# Side-chain substitutions in a minibinder against a Halolactibacillus acetyltransferase

The site on this Halolactibacillus acetyltransferase mixes leucines and aromatic rings with acidic and basic side chains. A binder, here 63 residues long, must cover the nonpolar surface without stranding the charges around it. All structures and outcomes reflect how a prediction model saw the interface; none was measured in a laboratory.

Target sequence: MERLKLVLPTPEYKAACLDYRKEFEQFNEVMHGTAGLSHVESFEAWLKDIQNSYLEEELTDDRVPATTYLAVTVDTHHLIGMVNIRHRLNDVLKTSGGHIGYSVRASERQRGYATEMLGLALKKCQSLHIPRVLVTCDQDNIASAKTIKNNHGQLDQAFMHEGTMIEHYWIDLTEEA

Starting binder: MKKHKLYIPIKPFKKSGITQEELEKELVKGAAEFLDLDLEEYEYKVSLNEKKGRAKIEFKEKN

The predicted pose of the binder on its target:
Amino acid sequence: MERLKLVLPTPEYKAACLDYRKEFEQFNEVMHGTAGLSHVESFEAWLKDIQNSYLEEELTDDRVPATTYLAVTVDTHHLIGMVNIRHRLNDVLKTSGGHIGYSVRASERQRGYATEMLGLALKKCQSLHIPRVLVTCDQDNIASAKTIKNNHGQLDQAFMHEGTMIEHYWIDLTEEA
Amino acid sequence: MKKHKLYIPIKPFKKSGITQEELEKELVKGAAEFLDLDLEEYEYKVSLNEKKGRAKIEFKEKN
């Protein structure tokens, strides 16, 4: 029985999302997989932007279609983490971002949630028929690497990008029905 | 009235003997699963773009 579900953000989650951001700020940590929640003028502006981000006709600049999900507990809808899924890769994402970015709030780490969240995100990728999913992490991020390997990620290469060594893992989805 | 659009690649559906009807059914199923939509509550339209190798799936909430 799954403990988490992925949901699209709605106005009902405003307080939870801002509290999530505040927790990362309190620990001086980077919020991955949130489509810029850390730097938005308002929750409403963020919500409007992410609602437009999977509509290819509405994209500007070098953006690819992407979808942002909240990972919440099934029983209490407690916000555990956030996931951003890019529907395809551009040159920058092939190097540093990959298909999936994600984060788990500090108070909920070390409970297996990151592994579960990535598994749920891969099911979303499978529903889009993405045959191989790229997930990246910094070379020294052992916890993220373990999360990726627990989801059958296979290390391909490591690349220097803007002063940081980034590992590329590929997850093959073509074998699933 | 809620509307959703999604683009899905069609190249992974390289199965011998698949009909267009079967292809569209699978594309709609995948799009609905991705967006967490109940197909009983939505009308849908599939448009194939063979040149771009993508399908556009549009959903419109039934009243």

Initially, binder strand 1 ran past target E56, E57 and L128, helix 1 placed F34 among target T67, Y69, H87, K124 and L128, and strand 3 supplied salt bridges. All substitutions were made in the binder, and each variant was compared with the parent sequence, the best design up to that point.

## 1. H4->W/I8->D/D36->G

H4->W/I8->D/D36->G was predicted to be deleterious, and no reliable complex emerged. Binder H4 and D36 had only grazed the target, whereas I8 had rested against target L128 and H129. A carboxylate beside that leucine was a plausible, though unisolated, cause.

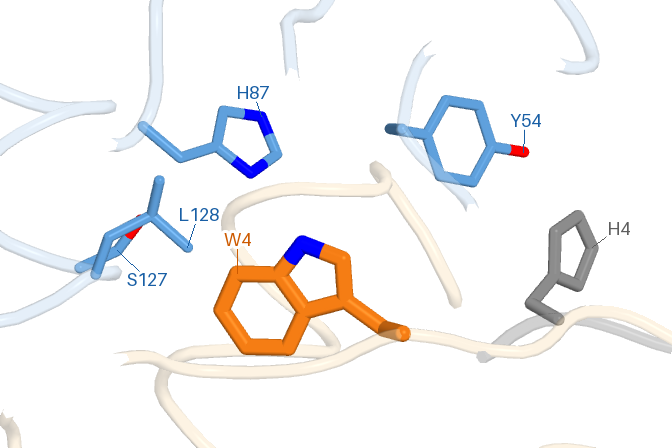
H4->W overlaid on the parent pose near target Y54, H87 and L128, with the old side chain gray, the new one orange and target residues blue. Here and below, any dashes link polar atoms that lie close in one sampled model; the text goes by what most predictions agree on, which may be fewer bonds.

## 2. L6->V/F13->L/G30->Y

L6->V/F13->L/G30->Y scored below the parent sequence, and its placement was uncertain. It shrank binder L6 and F13, which had touched target L128 and H129 respectively, and added a ring near target S127. Lost coverage or crowding could have been responsible.

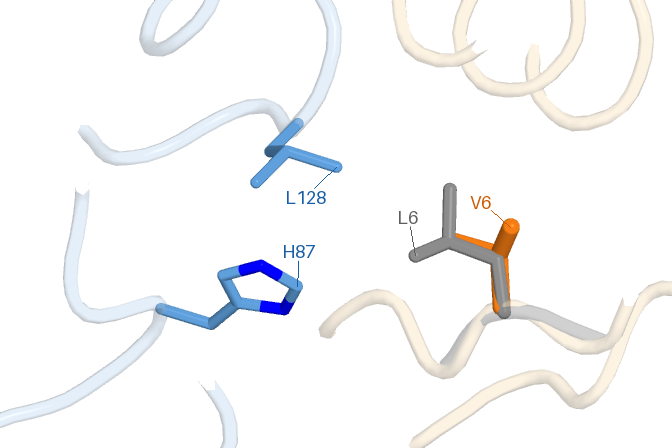
L6->V overlaid on the parent pose beside target H87 and L128.

## 3. G30->L/F34->K

G30->L/F34->K was predicted to bind worse and could not be docked with confidence. Lysine probably suited the largely nonpolar surroundings of binder F34 poorly, particularly beside target K124, although added bulk at position 30 may have contributed.

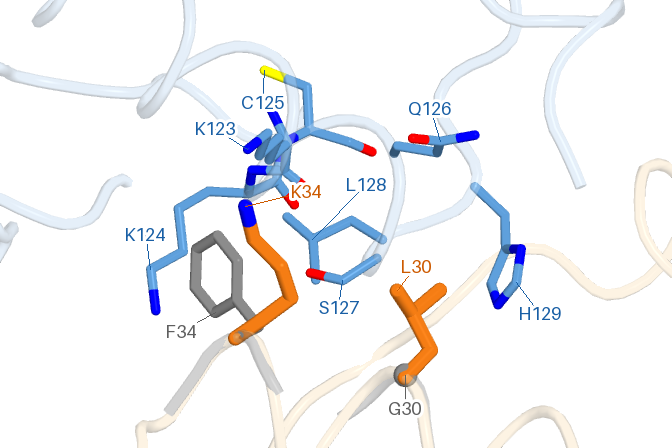
F34->K and G30->L overlaid on the parent pose along target K123 to H129.

## 4. Y7->A/F34->L

Y7->A/F34->L was predicted to be beneficial and became the parent sequence. The pose shifted. Binder Y7 had contacted target E56 and E57; A7 instead touched target L55 and formed a backbone-to-backbone hydrogen bond with target Y54. Binder L34 reached less far than phenylalanine but retained target K124, L128 and a backbone hydrogen bond to Y69. Binder F13 replaced L6 against target L128, and binder E33 hydrogen-bonded to target S127. Smaller side chains may have let the backbones settle closer.

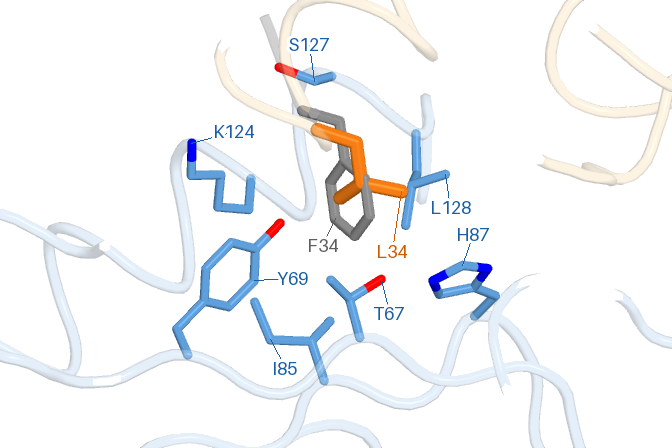
F34->L among target T67, Y69, H87, K124 and L128.

## 5. P9->E/A31->V

P9->E/A31->V scored below the parent sequence and yielded no dependable binding mode. Neither original residue had consistently touched the target, so contacts did not explain the result. A β-branched valine might have disturbed helix 1.

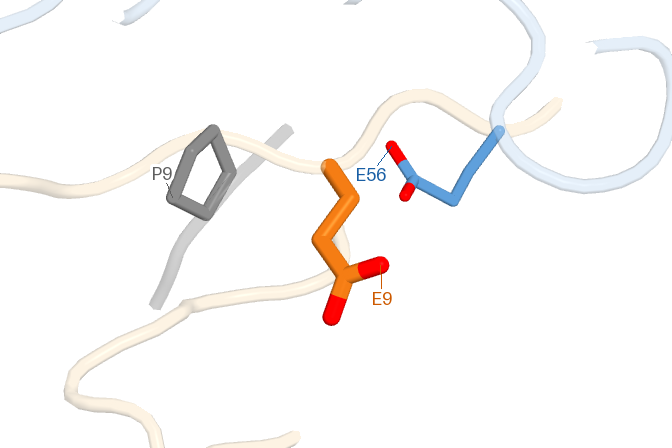
P9->E shown with target E56.

## 6. I8->N/L34->A

I8->N/L34->A was predicted to be deleterious. Binder N8 let go of target L128, and A34 kept L128 and Y69 but no longer reached target K124. The pose moved, breaking the backbone hydrogen bond between binder A7 and target Y54. Together, the substitutions probably removed too much hydrophobic surface.

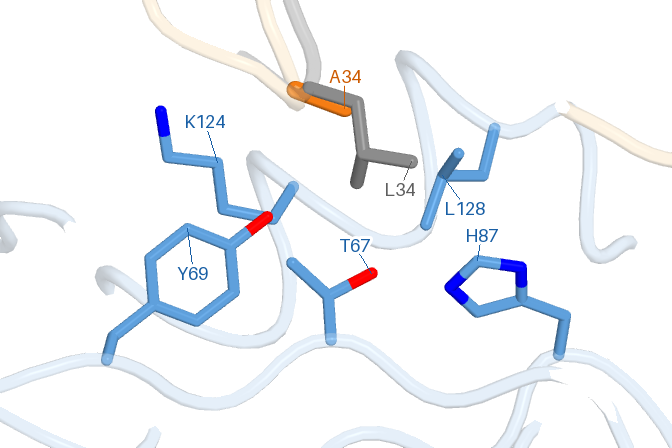
L34->A facing target Y69, K124 and L128.

## 7. P9->E/I18->M/E33->K

P9->E/I18->M/E33->K scored far above the parent sequence and replaced it. Unlike proline, binder E9 lay against target P65. Position 18 stayed off the interface, and binder K33 still touched target S127 but lost the hydrogen bond to it. E9 offered the clearest structural explanation, which would implicate A31->V in variant 5, but neither was tested alone.

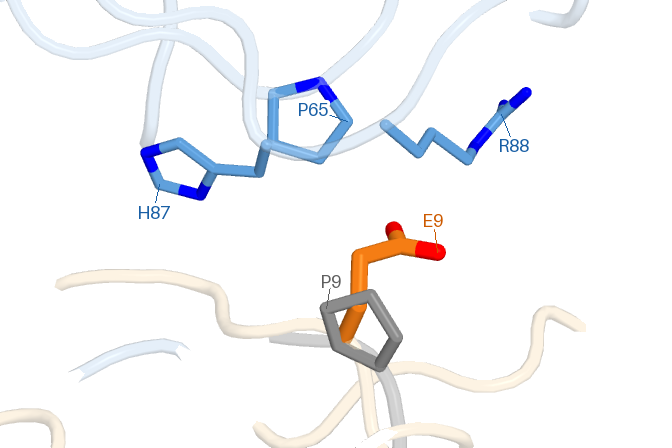
P9->E near target P65, H87 and R88.

## 8. K14->R/K33->E

K14->R/K33->E was predicted to bind better and was carried forward. Restoring binder E33 recovered the hydrogen bond to target S127, whose hydroxyl is a natural donor for a carboxylate. Position 14 had no persistent contact either way. In this design, binder E9 also formed a salt bridge with target R88.

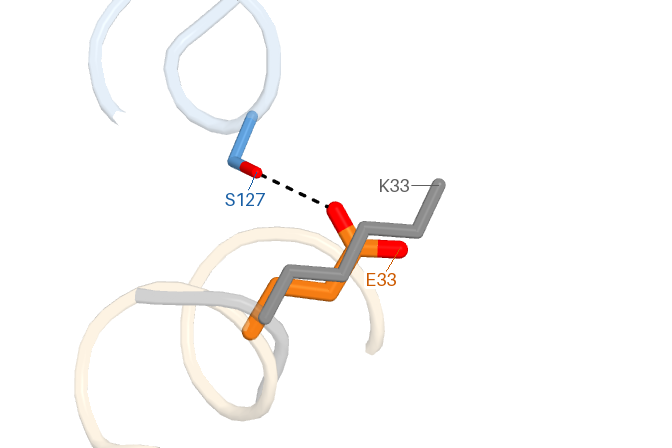
K33->E beside target S127.

## 9. E9->H/N49->S

E9->H/N49->S was predicted to be strongly deleterious. Binder H9 hydrogen-bonded to target R88 but gave up the salt bridge and the contact with target P65. Position 49 lost only a marginal contact with target E56. A hydrogen bond was apparently a poor replacement for the charge pair.

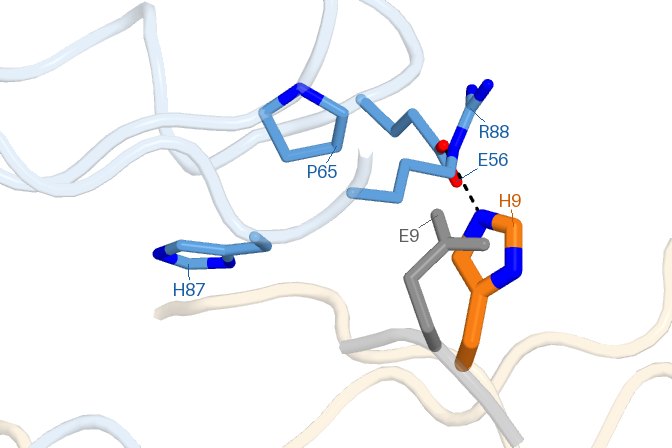
E9->H near target P65, H87 and R88.

## 10. G30->S/R54->E

G30->S/R54->E fell far below the parent sequence. Binder R54 had paired with target E56 and touched target L59, despite lying near target R88. Binder E54 instead set one acid against another, and binder E9 lost target P65. The repulsion probably outweighed a new hydrogen bond from binder S30 to the backbone of target S127.

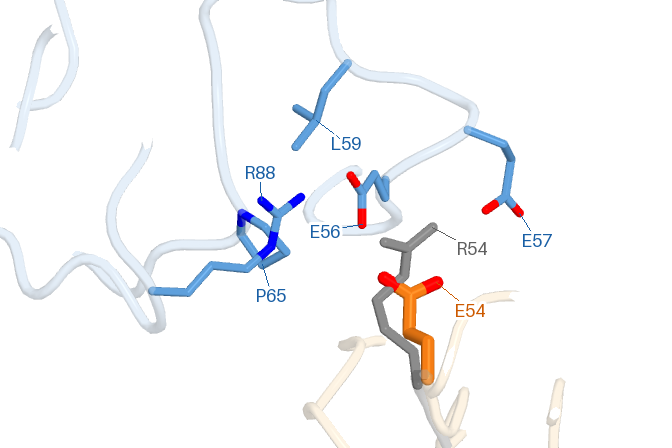
R54->E among target E56, L59 and R88.

## 11. M18->I/L34->F

M18->I/L34->F was predicted to bind much worse. Binder F34 reached more of the target, adding T67, I85 and H87, but binder L6, A7 and E9 lost target Y54, E56 and P65 respectively. The ring may have displaced strand 1, although an indirect effect of position 18 could not be excluded.

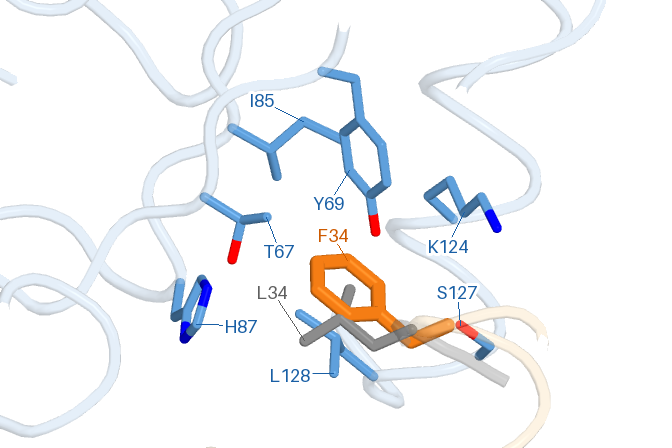
L34->F among target T67, Y69, I85, H87 and L128.

## 12. F13->S/L34->K

F13->S/L34->K scored far below the parent sequence, leaving the binder's position unresolved. Binder F13 and L34 had both covered target L128, with F13 also meeting target H129. Polar replacements presumably dismantled this hydrophobic cluster.

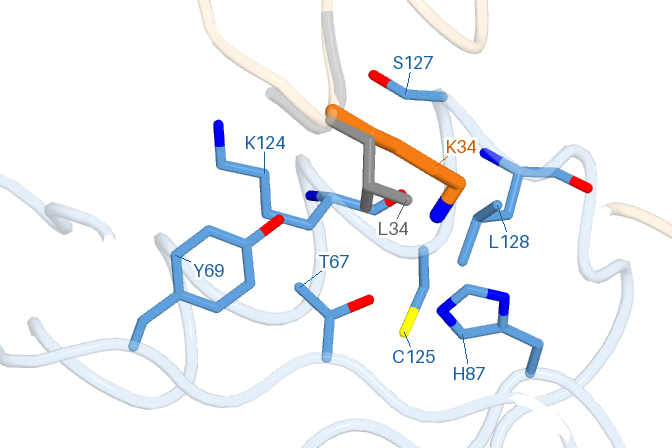
L34->K overlaid on the parent pose near target Y69, K124 and L128.

## 13. E9->P/N49->D

E9->P/N49->D was predicted to be deleterious. Binder P9 touched target H87 instead of P65 and R88, while D49 made no lasting contact. Binder A7 and L34 also gained target H87, but this apparently did not compensate for the lost salt bridge.

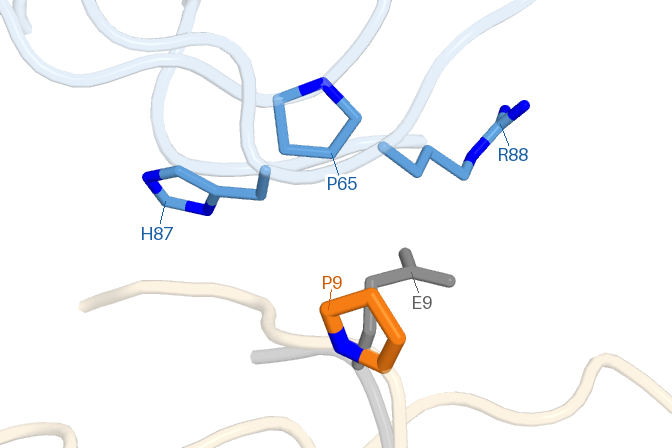
E9->P near target P65, H87 and R88.

## 14. L27->M/L34->I/I57->V

L27->M/L34->I/I57->V scored above the parent sequence and succeeded it. Binder I34 kept the leucine's contacts and added target T67, while binder K56 came against target E56. Isoleucine may have fitted the recess better without a ring's bulk. Positions 27 and 57 lay away from the target but could have adjusted the binder's own packing.

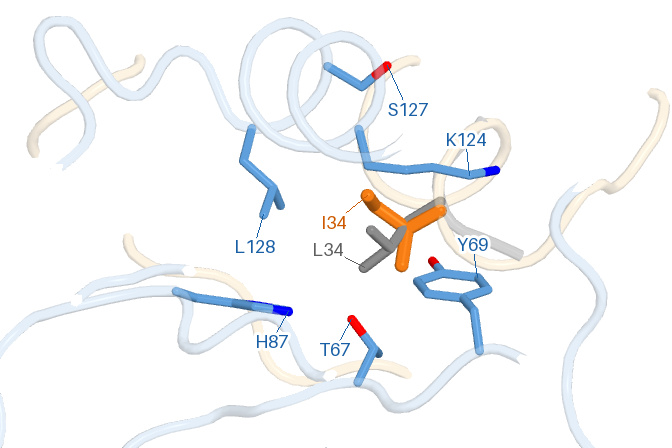
L34->I among target T67, Y69, K124 and L128.

## 15. L6->P/E9->K

L6->P/E9->K was predicted to be strongly deleterious, with no trustworthy pose. Binder L6 had lain against target Y54, and proline, lacking an amide hydrogen, could have distorted the strand. Binder K9 would also have brought a positive charge toward target R88.

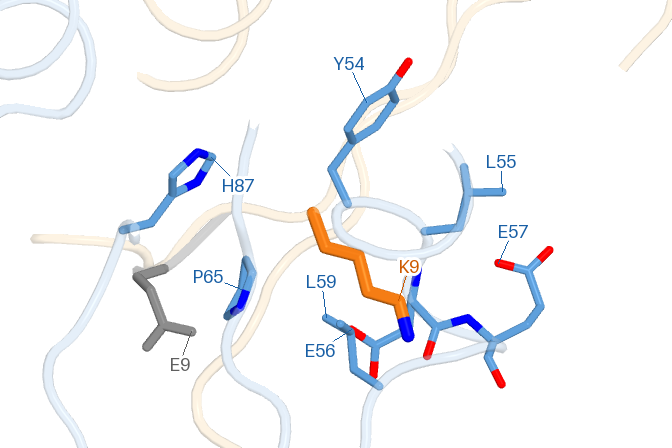
E9->K overlaid on the parent pose near target E56, P65 and H87.

## 16. E9->P/S16->P/I34->L

E9->P/S16->P/I34->L was predicted to bind far worse. Binder P9 again traded target P65 and R88 for H87, and L34 exchanged target T67 for H87. The salt bridge from binder K5 to target E57 also disappeared. Binder P16 remained off the interface but may have strained its loop.

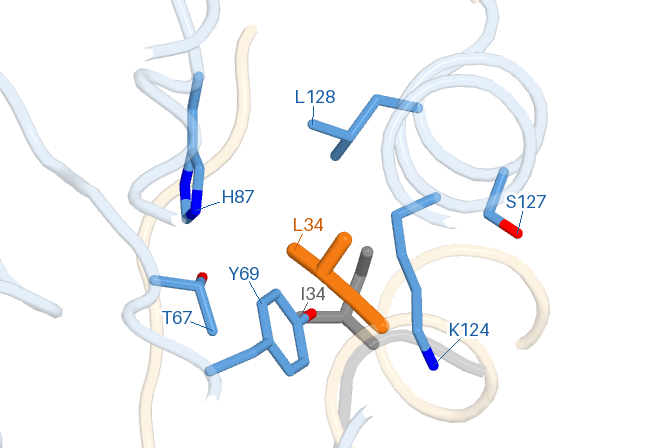
I34->L among target T67, H87, K124 and L128.

## Final design and requirements of the site

Variant 14 was the best overall, with a confidently modelled interface, and scored far above the starting binder. It carried Y7->A/P9->E/K14->R/I18->M/L27->M/F34->I/I57->V.

Final binder: MKKHKLAIEIKPFRKSGMTQEELEKEMVKGAAEILDLDLEEYEYKVSLNEKKGRAKVEFKEKN

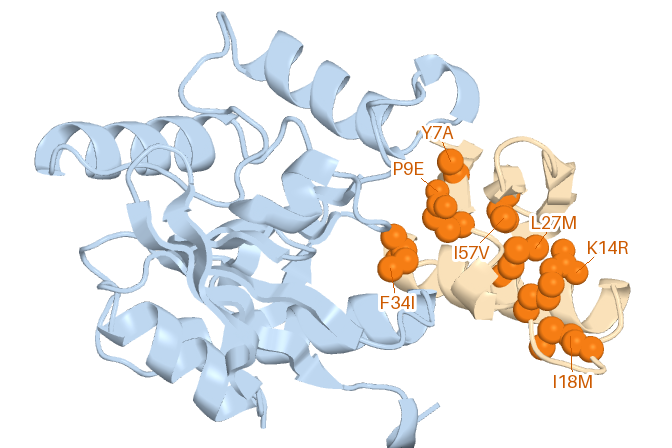
The final complex, with the target pale blue, the binder pale orange and side chains that differ from the start as orange spheres.

Because substitutions were always combined, single-position preferences remained inferences. The predictions favored hydrophobic binder residues at 8, 13 and 34 around target L128, with a medium aliphatic side chain, isoleucine or leucine, at 34. They also favored alanine at binder position 7, whose backbone bonded to target Y54, with binder L6 and L35 against that tyrosine.

Around this core, the preferred binder residues were E9 opposite target R88, R54 opposite target E56, and E33 beside target S127. Binder K5 and K52 added salt bridges to target E57 and D61, though neither was varied.

The predictions disfavored polar or charged residues in the hydrophobic cluster, alanine or phenylalanine at binder position 34, proline at 6 or 9, and like charges facing target E56 or R88. Extra contacts with target H87 accompanied lower-scoring variants when strand 1 lost its other partners.